# Mutating a minibinder against a peptide chain release factor domain

The target is a peptide chain release factor domain-containing protein from Flavobacteriales, possibly just one domain of it, and the binder is a 94-residue minibinder.

Target sequence: MNTFTNMALLEKLAMIKLRFDDVAQQIIEPEVIADMKRYVKLNKEYKDLIPIVDAYKAYKTVCDNIDESNEILESEDDPEMKEMARMELDEAVPRKAEMEECIKVLLIPKDPEDSKNAVVEIRAGAGGDEASIFAGDLYRMYTRYCE

Starting binder: SPDERLVVRIEVADVSDPDLRALLERAAYTAMEAIRTLDMIYVALELMEALAPMVERLGYTMEPRQDRREDALVIEIRDRSGRLLLEVRIRWED

Co-folded model of the target and the binder:
């Protein structure tokens, strides 16, 4: 089954912008600056995110222009305004597609490290005995997947 | 840092609810695959991508946020009343 893209690329980029803004704020805080190990790690993340955030800004502008043009086509009666909106779409839609392909490459994770430094933890809430049975079933599923 | 590990914690409000169990299973499976990248943002993006169709179909909401105190990316799934049904926390731990 093709599980390709269920979420708009703009929503994914907004999540990255959220992280970027938080990292940008953290690297100027005295508590972070005093912690050299944390500062170095956050500063590296900040720098790695810059090209993605730059691409986000440009992509969002093109998406907003497309939305405005579509609103004009749906709500305006003036044929001159509609023609200008169509001309804008003719240029913007292919440009959006080109940006999407470039951004997909930017989002590919680089050199992943050994995964033994990673853990997934499950906390089942209510359910008592059922929660314990489910946790055992999930563990068996995970074990078969890794084999 | 060689002493740090990337941790994804998934908590569900009520595992006896079959819809929440299905969400939990999907989230756990997705996290186990994505976490191999050791890329915090990528893991969050893969989880949101994988869960979005179920969240939409069930009429729930999904909201990402940053927890500054723990330096964690958090994905919250809530029902229409705002009750938290499932939470994913992604962070580096020593």

Every structure and binding outcome here is computed, not measured.

The binder's first strand runs alongside target residues Asn117 to Arg123, with binder Leu6, Val8, Ile10 and Val12 supplying backbone hydrogen bonds. Its first helix covers nonpolar side chains such as target Val120. Its second helix rests against target Lys12, Met15, Ile16 and Arg19, while binder Gln66, Arg68 and Asp71 meet a polar patch around target Asp22.

Each design mutates the running best, initially this starting binder.

## Design 1: p.Glu11Arg/p.Glu49Tyr

Binder Glu11 lies against target Arg123, and binder Glu49 forms a salt bridge with target Lys12. The design is predicted to bind worse and is dropped. No reliable pose emerges, but both mutations remove a negative charge beside a positive target residue, a plausible cost.

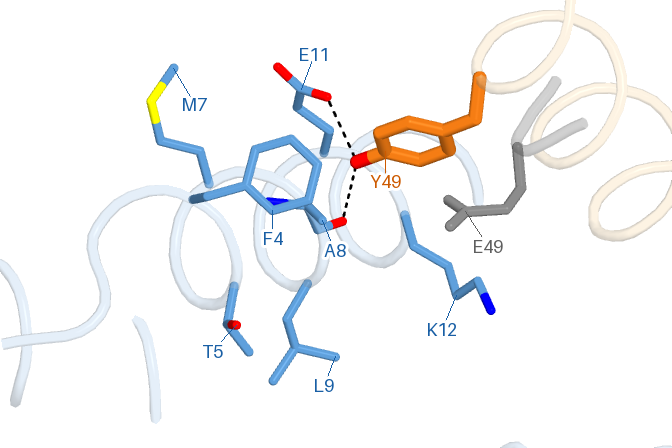
The p.Glu49Tyr site, with the old side chain gray, the new one orange, and target residues including Met7 and Lys12 blue. Throughout, dashed lines are the polar contacts of just the one model drawn; the text counts only contacts that most of the models share.

## Design 2: p.Ala13Tyr

Binder Ala13, in a loop, shares a backbone hydrogen bond with target Ala126. Predicted binding is about the same, so alanine stays. Tyrosine leans on target Gly125, but the hydrogen bond and some nearby packing disappear, perhaps cancelling any gain.

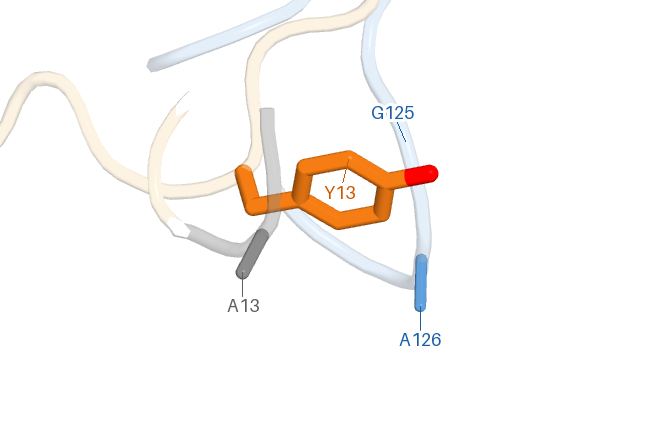
The p.Ala13Tyr site beside target Gly125 and Ala126.

## Design 3: p.Ser1Gly/p.Arg68Ser

Binder Ser1 has no lasting target contact, while Arg68, in a binder loop, forms salt bridges with target Asp22 and Glu29. This pair is predicted to bind better and becomes the running best. Gly1 grazes target Lys116, and Ser68 hydrogen-bonds to target Asp22. A short polar side chain may be cheaper to hold still than a flexible arginine, though either mutation could be responsible.

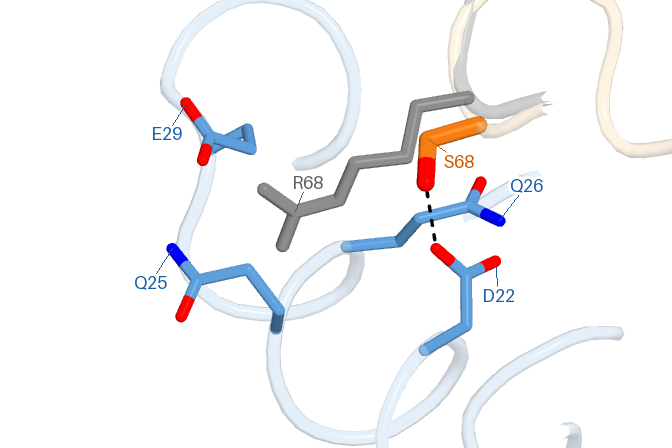
The p.Arg68Ser site with target Asp22, Gln26 and Glu29.

## Design 4: p.Val8Lys/p.Asp39Leu

Binder Val8 pairs its backbone with target Val119 and Glu121, and the binder's loop residue Asp39 touches target Pro109. The result is predicted to bind far worse and is discarded. Its placement is uncertain. Losing valine, which favors strands, may disturb the pairing, but the leucine could also contribute.

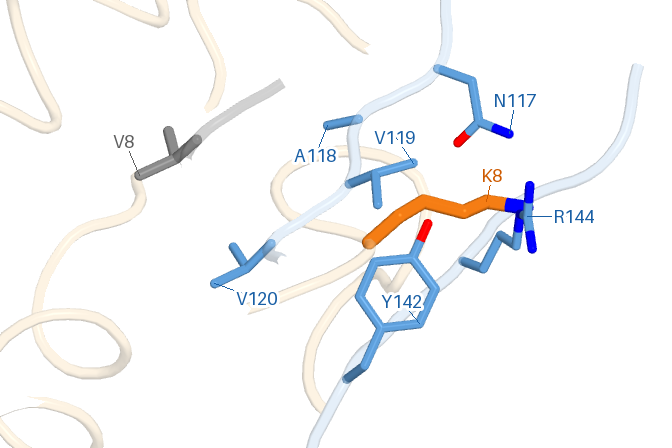
The p.Val8Lys variant laid onto the earlier design's pose, near target Val119 and Val120.

## Design 5: p.Glu11Asp/p.Arg36Leu

Binder Glu11 rests on target Arg123, and Arg36, in the binder's first helix, just reaches target Pro112. Predicted to bind far worse, this design is also dropped. It has no dependable pose, and the modest original contacts do not explain so large a loss.

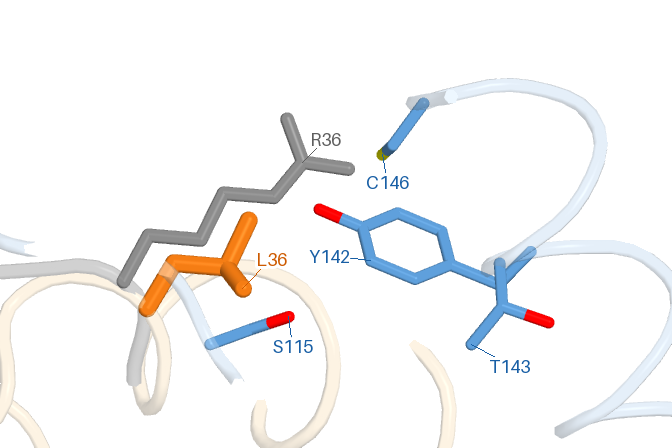
The p.Arg36Leu site near target Ser115, Tyr142 and Cys146.

## Design 6: p.Asp14Thr/p.Glu49Lys

Binder Asp14 brushes target Ala126 from a loop. Binder Glu49 pairs with target Lys12 and hydrogen-bonds to the target backbone from Thr5 to Met7. The variant is predicted to bind far worse and is set aside. With no trustworthy pose, chemistry offers a suspect: lysine cannot accept hydrogen bonds as glutamate does, and would repel target Lys12.

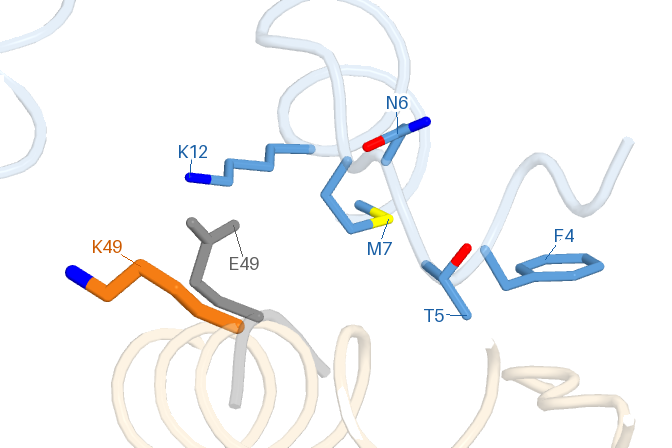
The p.Glu49Lys site with target Thr5, Asn6, Met7 and Lys12.

## Design 7: p.Asp39Gln/p.Ile41Leu

Binder Asp39 touches target Pro109, while Ile41, in the binder's second helix, sits against target Ile16, Arg19 and Leu49. The design is predicted to bind better, and both mutations carry forward. Gln39 skims target Pro109 and Lys110, and Leu41 stays against target Ile16 and Arg19. Binder Gln66 and Ser68 gain hydrogen bonds to target Leu18 and Arg38 respectively, although Gln66 loses its bond to target Asp22. The binder may be settling more comfortably against the target's helices.

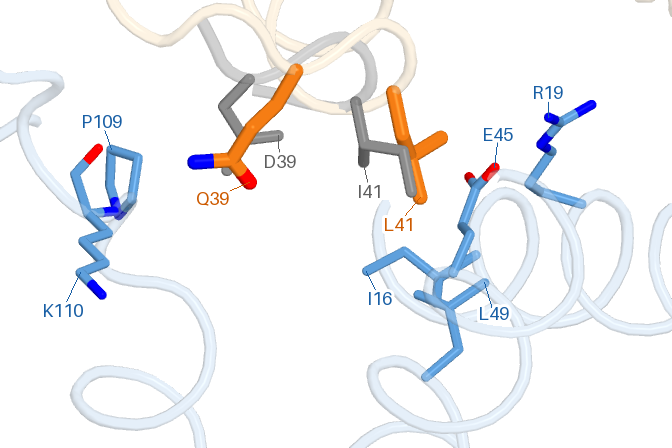
The p.Asp39Gln/p.Ile41Leu sites with target Ile16, Arg19, Leu49 and Pro109.

## Design 8: p.Glu49Asp

In the running best, binder Glu49 holds only its salt bridge to target Lys12. With this side chain one carbon shorter, the binder is predicted to bind better and becomes the running best. Asp49 keeps the bridge, nestles against target Asn6 and Lys12, and hydrogen-bonds to the backbone of target Asn6 and Met7. This mutation stands alone, so it earns the credit. Its shorter reach probably lets it serve the lysine and the target's N-terminal loop together.

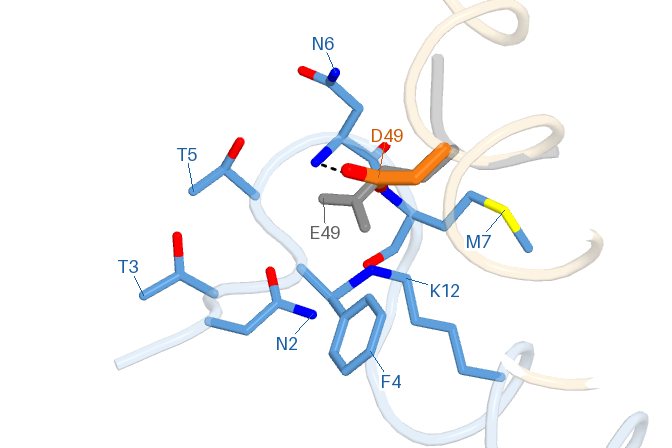
The p.Glu49Asp site with target Asn6, Met7 and Lys12.

## Design 9: p.Glu25Pro/p.Asp49Val

Binder Glu25 contacts target Leu138, and binder Asp49 links target Asn6, Met7 and Lys12. The pair is predicted to bind worse and is not kept. Pro25 meets target Phe134, while Val49 touches only target Met7. The lost polar bonds are a likely cause, and proline may also strain the binder's first helix.

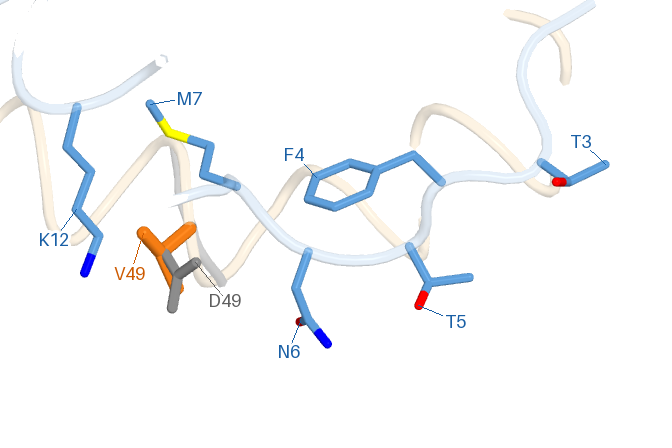
The p.Asp49Val site near target Asn6, Met7 and Lys12.

## Design 10: p.Val7Thr/p.Gln66Val

Binder Val7 lies across target Val119 and Glu121. Gln66, in the binder's second strand, hydrogen-bonds to target Arg19 and the backbone of target Leu18. This design is predicted to bind far worse and is dropped. The binder sits differently, with Thr7 on target Asn117 and Val66 on target Leu18 and Asp22. Valine's side chain cannot replace glutamine's hydrogen bonds, which may help fix the orientation.

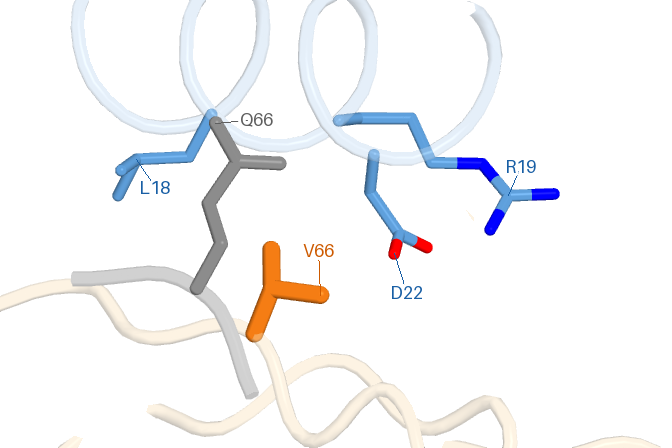
The p.Gln66Val site with target Leu18, Arg19 and Asp22.

## Design 11: p.Glu11Leu/p.Arg36Ile

Binder Glu11 leans on target Arg123, and binder Arg36 lightly contacts target Pro112, Tyr145 and Cys146. The variant is predicted to bind far worse, leaving the running best unchanged. Leu11 still meets target Arg123, Ile36 rests on target Ser115, and binder Arg69 loses its backbone hydrogen bond to target Arg38. Replacing charges with greasy side chains may suit these polar surroundings poorly.

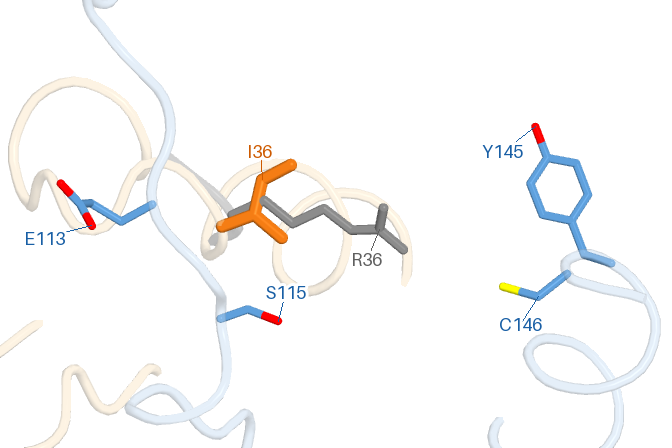
The p.Arg36Ile site near target Glu113, Ser115 and Tyr145.

## Design 12: p.Ile10Gln

Binder Ile10 pairs its backbone with target Glu121 and Arg123. With this mutation alone, the design is predicted to bind far worse and is discarded. No convincing pose remains. Glutamine has the same backbone groups, so the trouble probably lies in putting a polar side chain near nonpolar target Ile122.

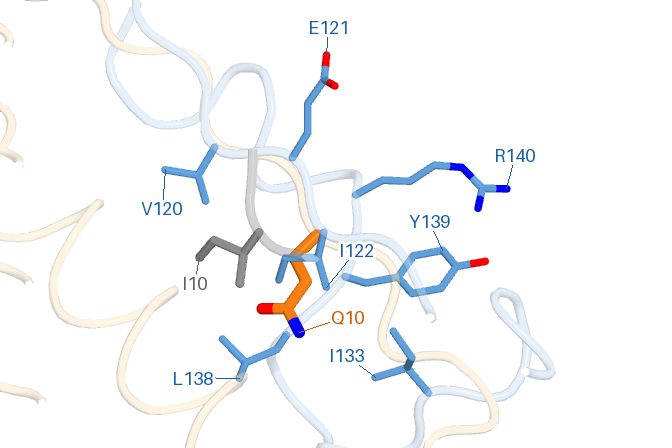
The p.Ile10Gln variant laid onto the earlier design's pose, near target Val120, Ile122 and Leu138.

## Design 13: p.Glu4Gln/p.Ala13Tyr

Both positions lie in binder loops: Glu4 forms a salt bridge with target Lys41, and Ala13 now only grazes target Gly125 and Ala126. The combination is predicted to bind better and takes over as the running best. Gln4 hydrogen-bonds to target Lys41, and Tyr13 covers target Gly125. Binder Ile10 gains packing with target Ile122, and binder Glu11 a salt bridge with target Arg123, suggesting a snugger strand. Tyrosine alone made little difference earlier, so the gain may depend on Gln4 or on the mutations kept since.

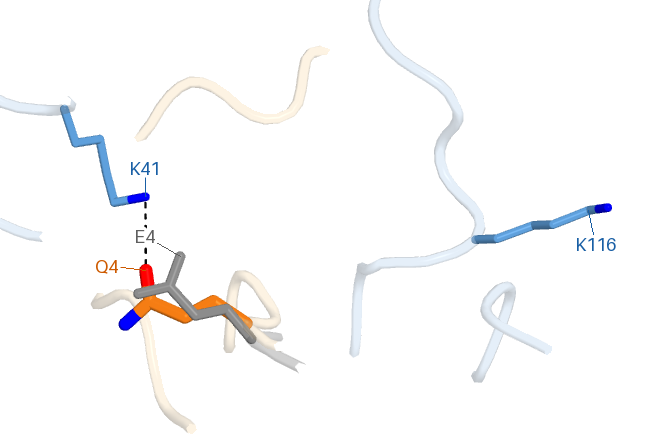
The p.Glu4Gln site with target Lys41 and Lys116.

## Design 14: p.Glu11Asp/p.Gln66Met

Binder Glu11 pairs with target Arg123, while binder Gln66 hydrogen-bonds to target Leu18 and Arg19. The design is predicted to bind worse and is left behind. Asp11 preserves the salt bridge, and Met66 spreads over target Met15, Leu18, Arg19 and Asp22 without hydrogen bonding. Broader packing seems a poor substitute for those bonds, though Asp11 may share the blame.

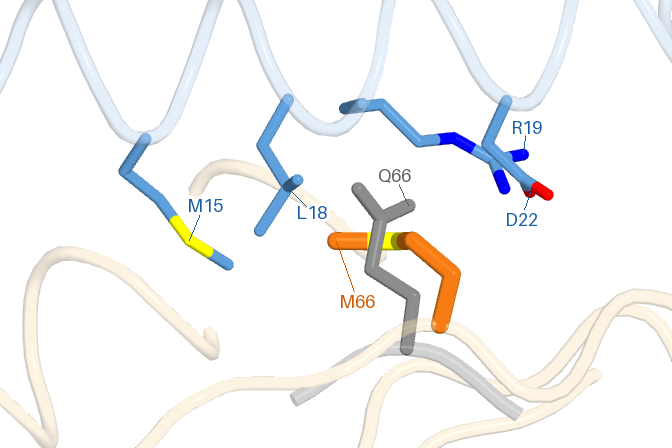
The p.Gln66Met site with target Met15, Leu18, Arg19 and Asp22.

## Design 15: p.Arg5Gly/p.Tyr42His

Binder Arg5 lies along target Asn117 and Val119, and Tyr42, in the binder's second helix, rests on target Pro109. This pair is predicted to bind worse, so neither mutation stays. Gly5 hardly reaches target Asn117, while His42 keeps the proline contact. Glycine removes packing and may loosen the start of the binder's strand.

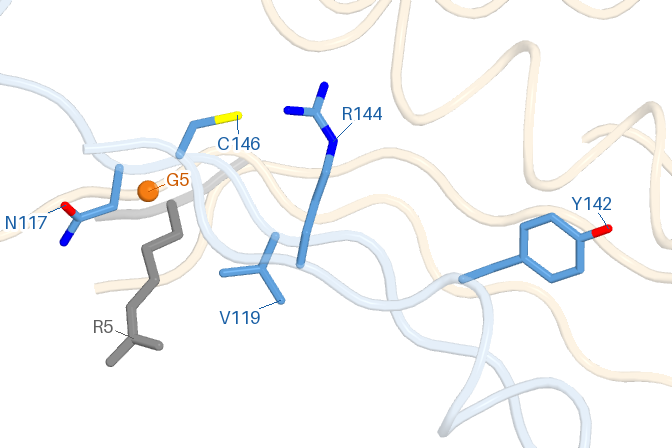
The p.Arg5Gly site beside target Asn117 and Val119.

## Design 16: p.Gln4Glu/p.Val15Thr

Binder Gln4 hydrogen-bonds to target Lys41, and the binder's loop residue Val15 now has no consistent target partner. Predicted binding is essentially unchanged, and the running best stands. Glu4 restores the salt bridge, while Thr15 also finds no stable contact. Target Lys41 appears to accept either an acid or an amide.

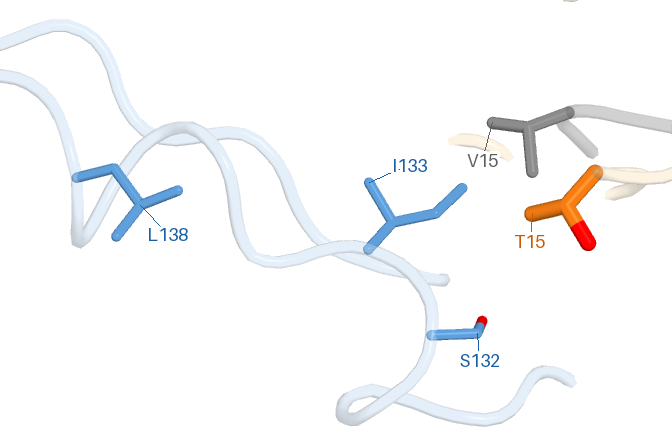
The p.Val15Thr site with target Ser132, Ile133 and Leu138.

## Design 17: p.Ile10Met/p.Arg26Lys

Binder Ile10 pairs with the target strand and touches target Ile122, whereas Arg26, in the binder's first helix, makes no lasting contact. The design is predicted to bind about as well and is not adopted. Met10 retains both pairing and packing, and Lys26 stays unengaged. Set beside the glutamine result, this suggests that nonpolar character matters more than exact shape at position 10.

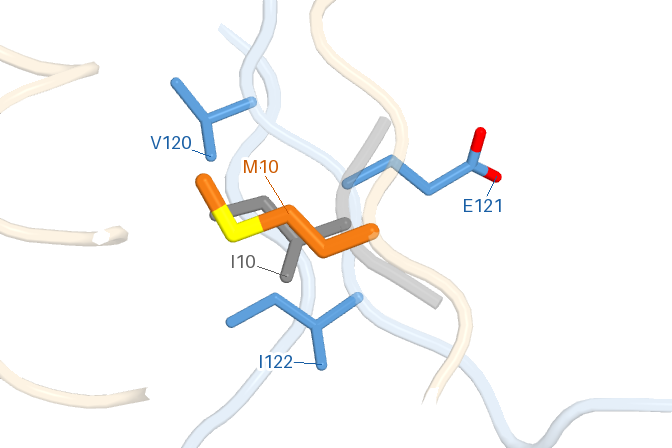
The p.Ile10Met site with target Val120, Glu121 and Ile122.

## Design 18: p.Leu24Phe/p.Leu45Trp

In the binder's helices, Leu24 touches target Leu138, and Leu45 fits against target Lys12, Met15 and Ile16. The variant is predicted to bind far worse and is rejected. Phe24 shifts to target Phe134, and Trp45 reaches target Leu9, Leu13 and Leu107, but binder Asp49 loses its hold on target Asn6. The added bulk may disrupt that polar site despite the wider packing.

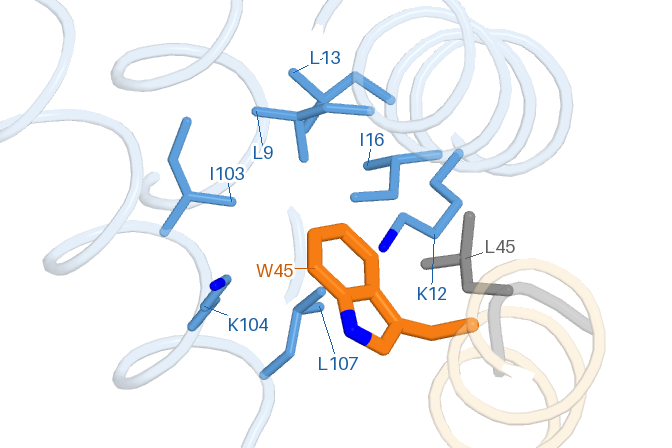
The p.Leu45Trp site among target Leu9, Lys12, Leu13, Ile16 and Leu107.

## The final design

The overall best is design 13, which carries p.Ser1Gly/p.Glu4Gln/p.Ala13Tyr/p.Asp39Gln/p.Ile41Leu/p.Glu49Asp/p.Arg68Ser. It is predicted to bind far better than the start, and its interface is modelled with confidence.

Final binder: GPDQRLVVRIEVYDVSDPDLRALLERAAYTAMEAIRTLQMLYVALELMDALAPMVERLGYTMEPRQDSREDALVIEIRDRSGRLLLEVRIRWED

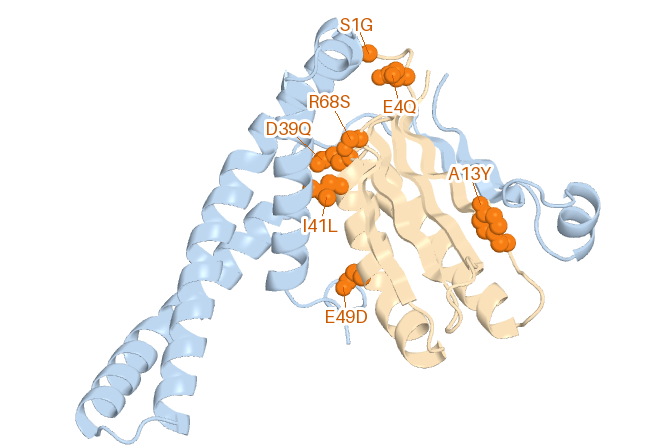
The whole final complex, with the target pale blue, the binder pale orange, and side chains that differ from the start as orange spheres.

## What this target wants

The predictions favor a binder strand that pairs with the target from Asn117 to Gly125, through binder positions 6, 8, 10 and 12. Position 10 does best with a nonpolar side chain, isoleucine or methionine, against target Ile122. Glutamate is the safest choice at position 11, facing target Arg123, although its replacements all came with another mutation.

The modelled nonpolar contacts put binder Ala31, Met32 and Ile35 over target Val120, and binder Leu41, Leu45 and Met48 around target Met15 and Ile16. Polar residues flank this second patch. The clearest preference is aspartate at binder position 49, joining target Lys12 to the backbone of target Asn6 and Met7. Paired mutations also point to glutamine at 66, for target Leu18 and Arg19, and serine at 68, for target Asp22.

The predictions argue directly against polar glutamine at binder position 10. More tentatively, they disfavor lysine at 8, glycine at 5, greasy residues at 36, bulky aromatics at 24 and 45, and any change that gives up the acid at 49 or the hydrogen bonds at 66.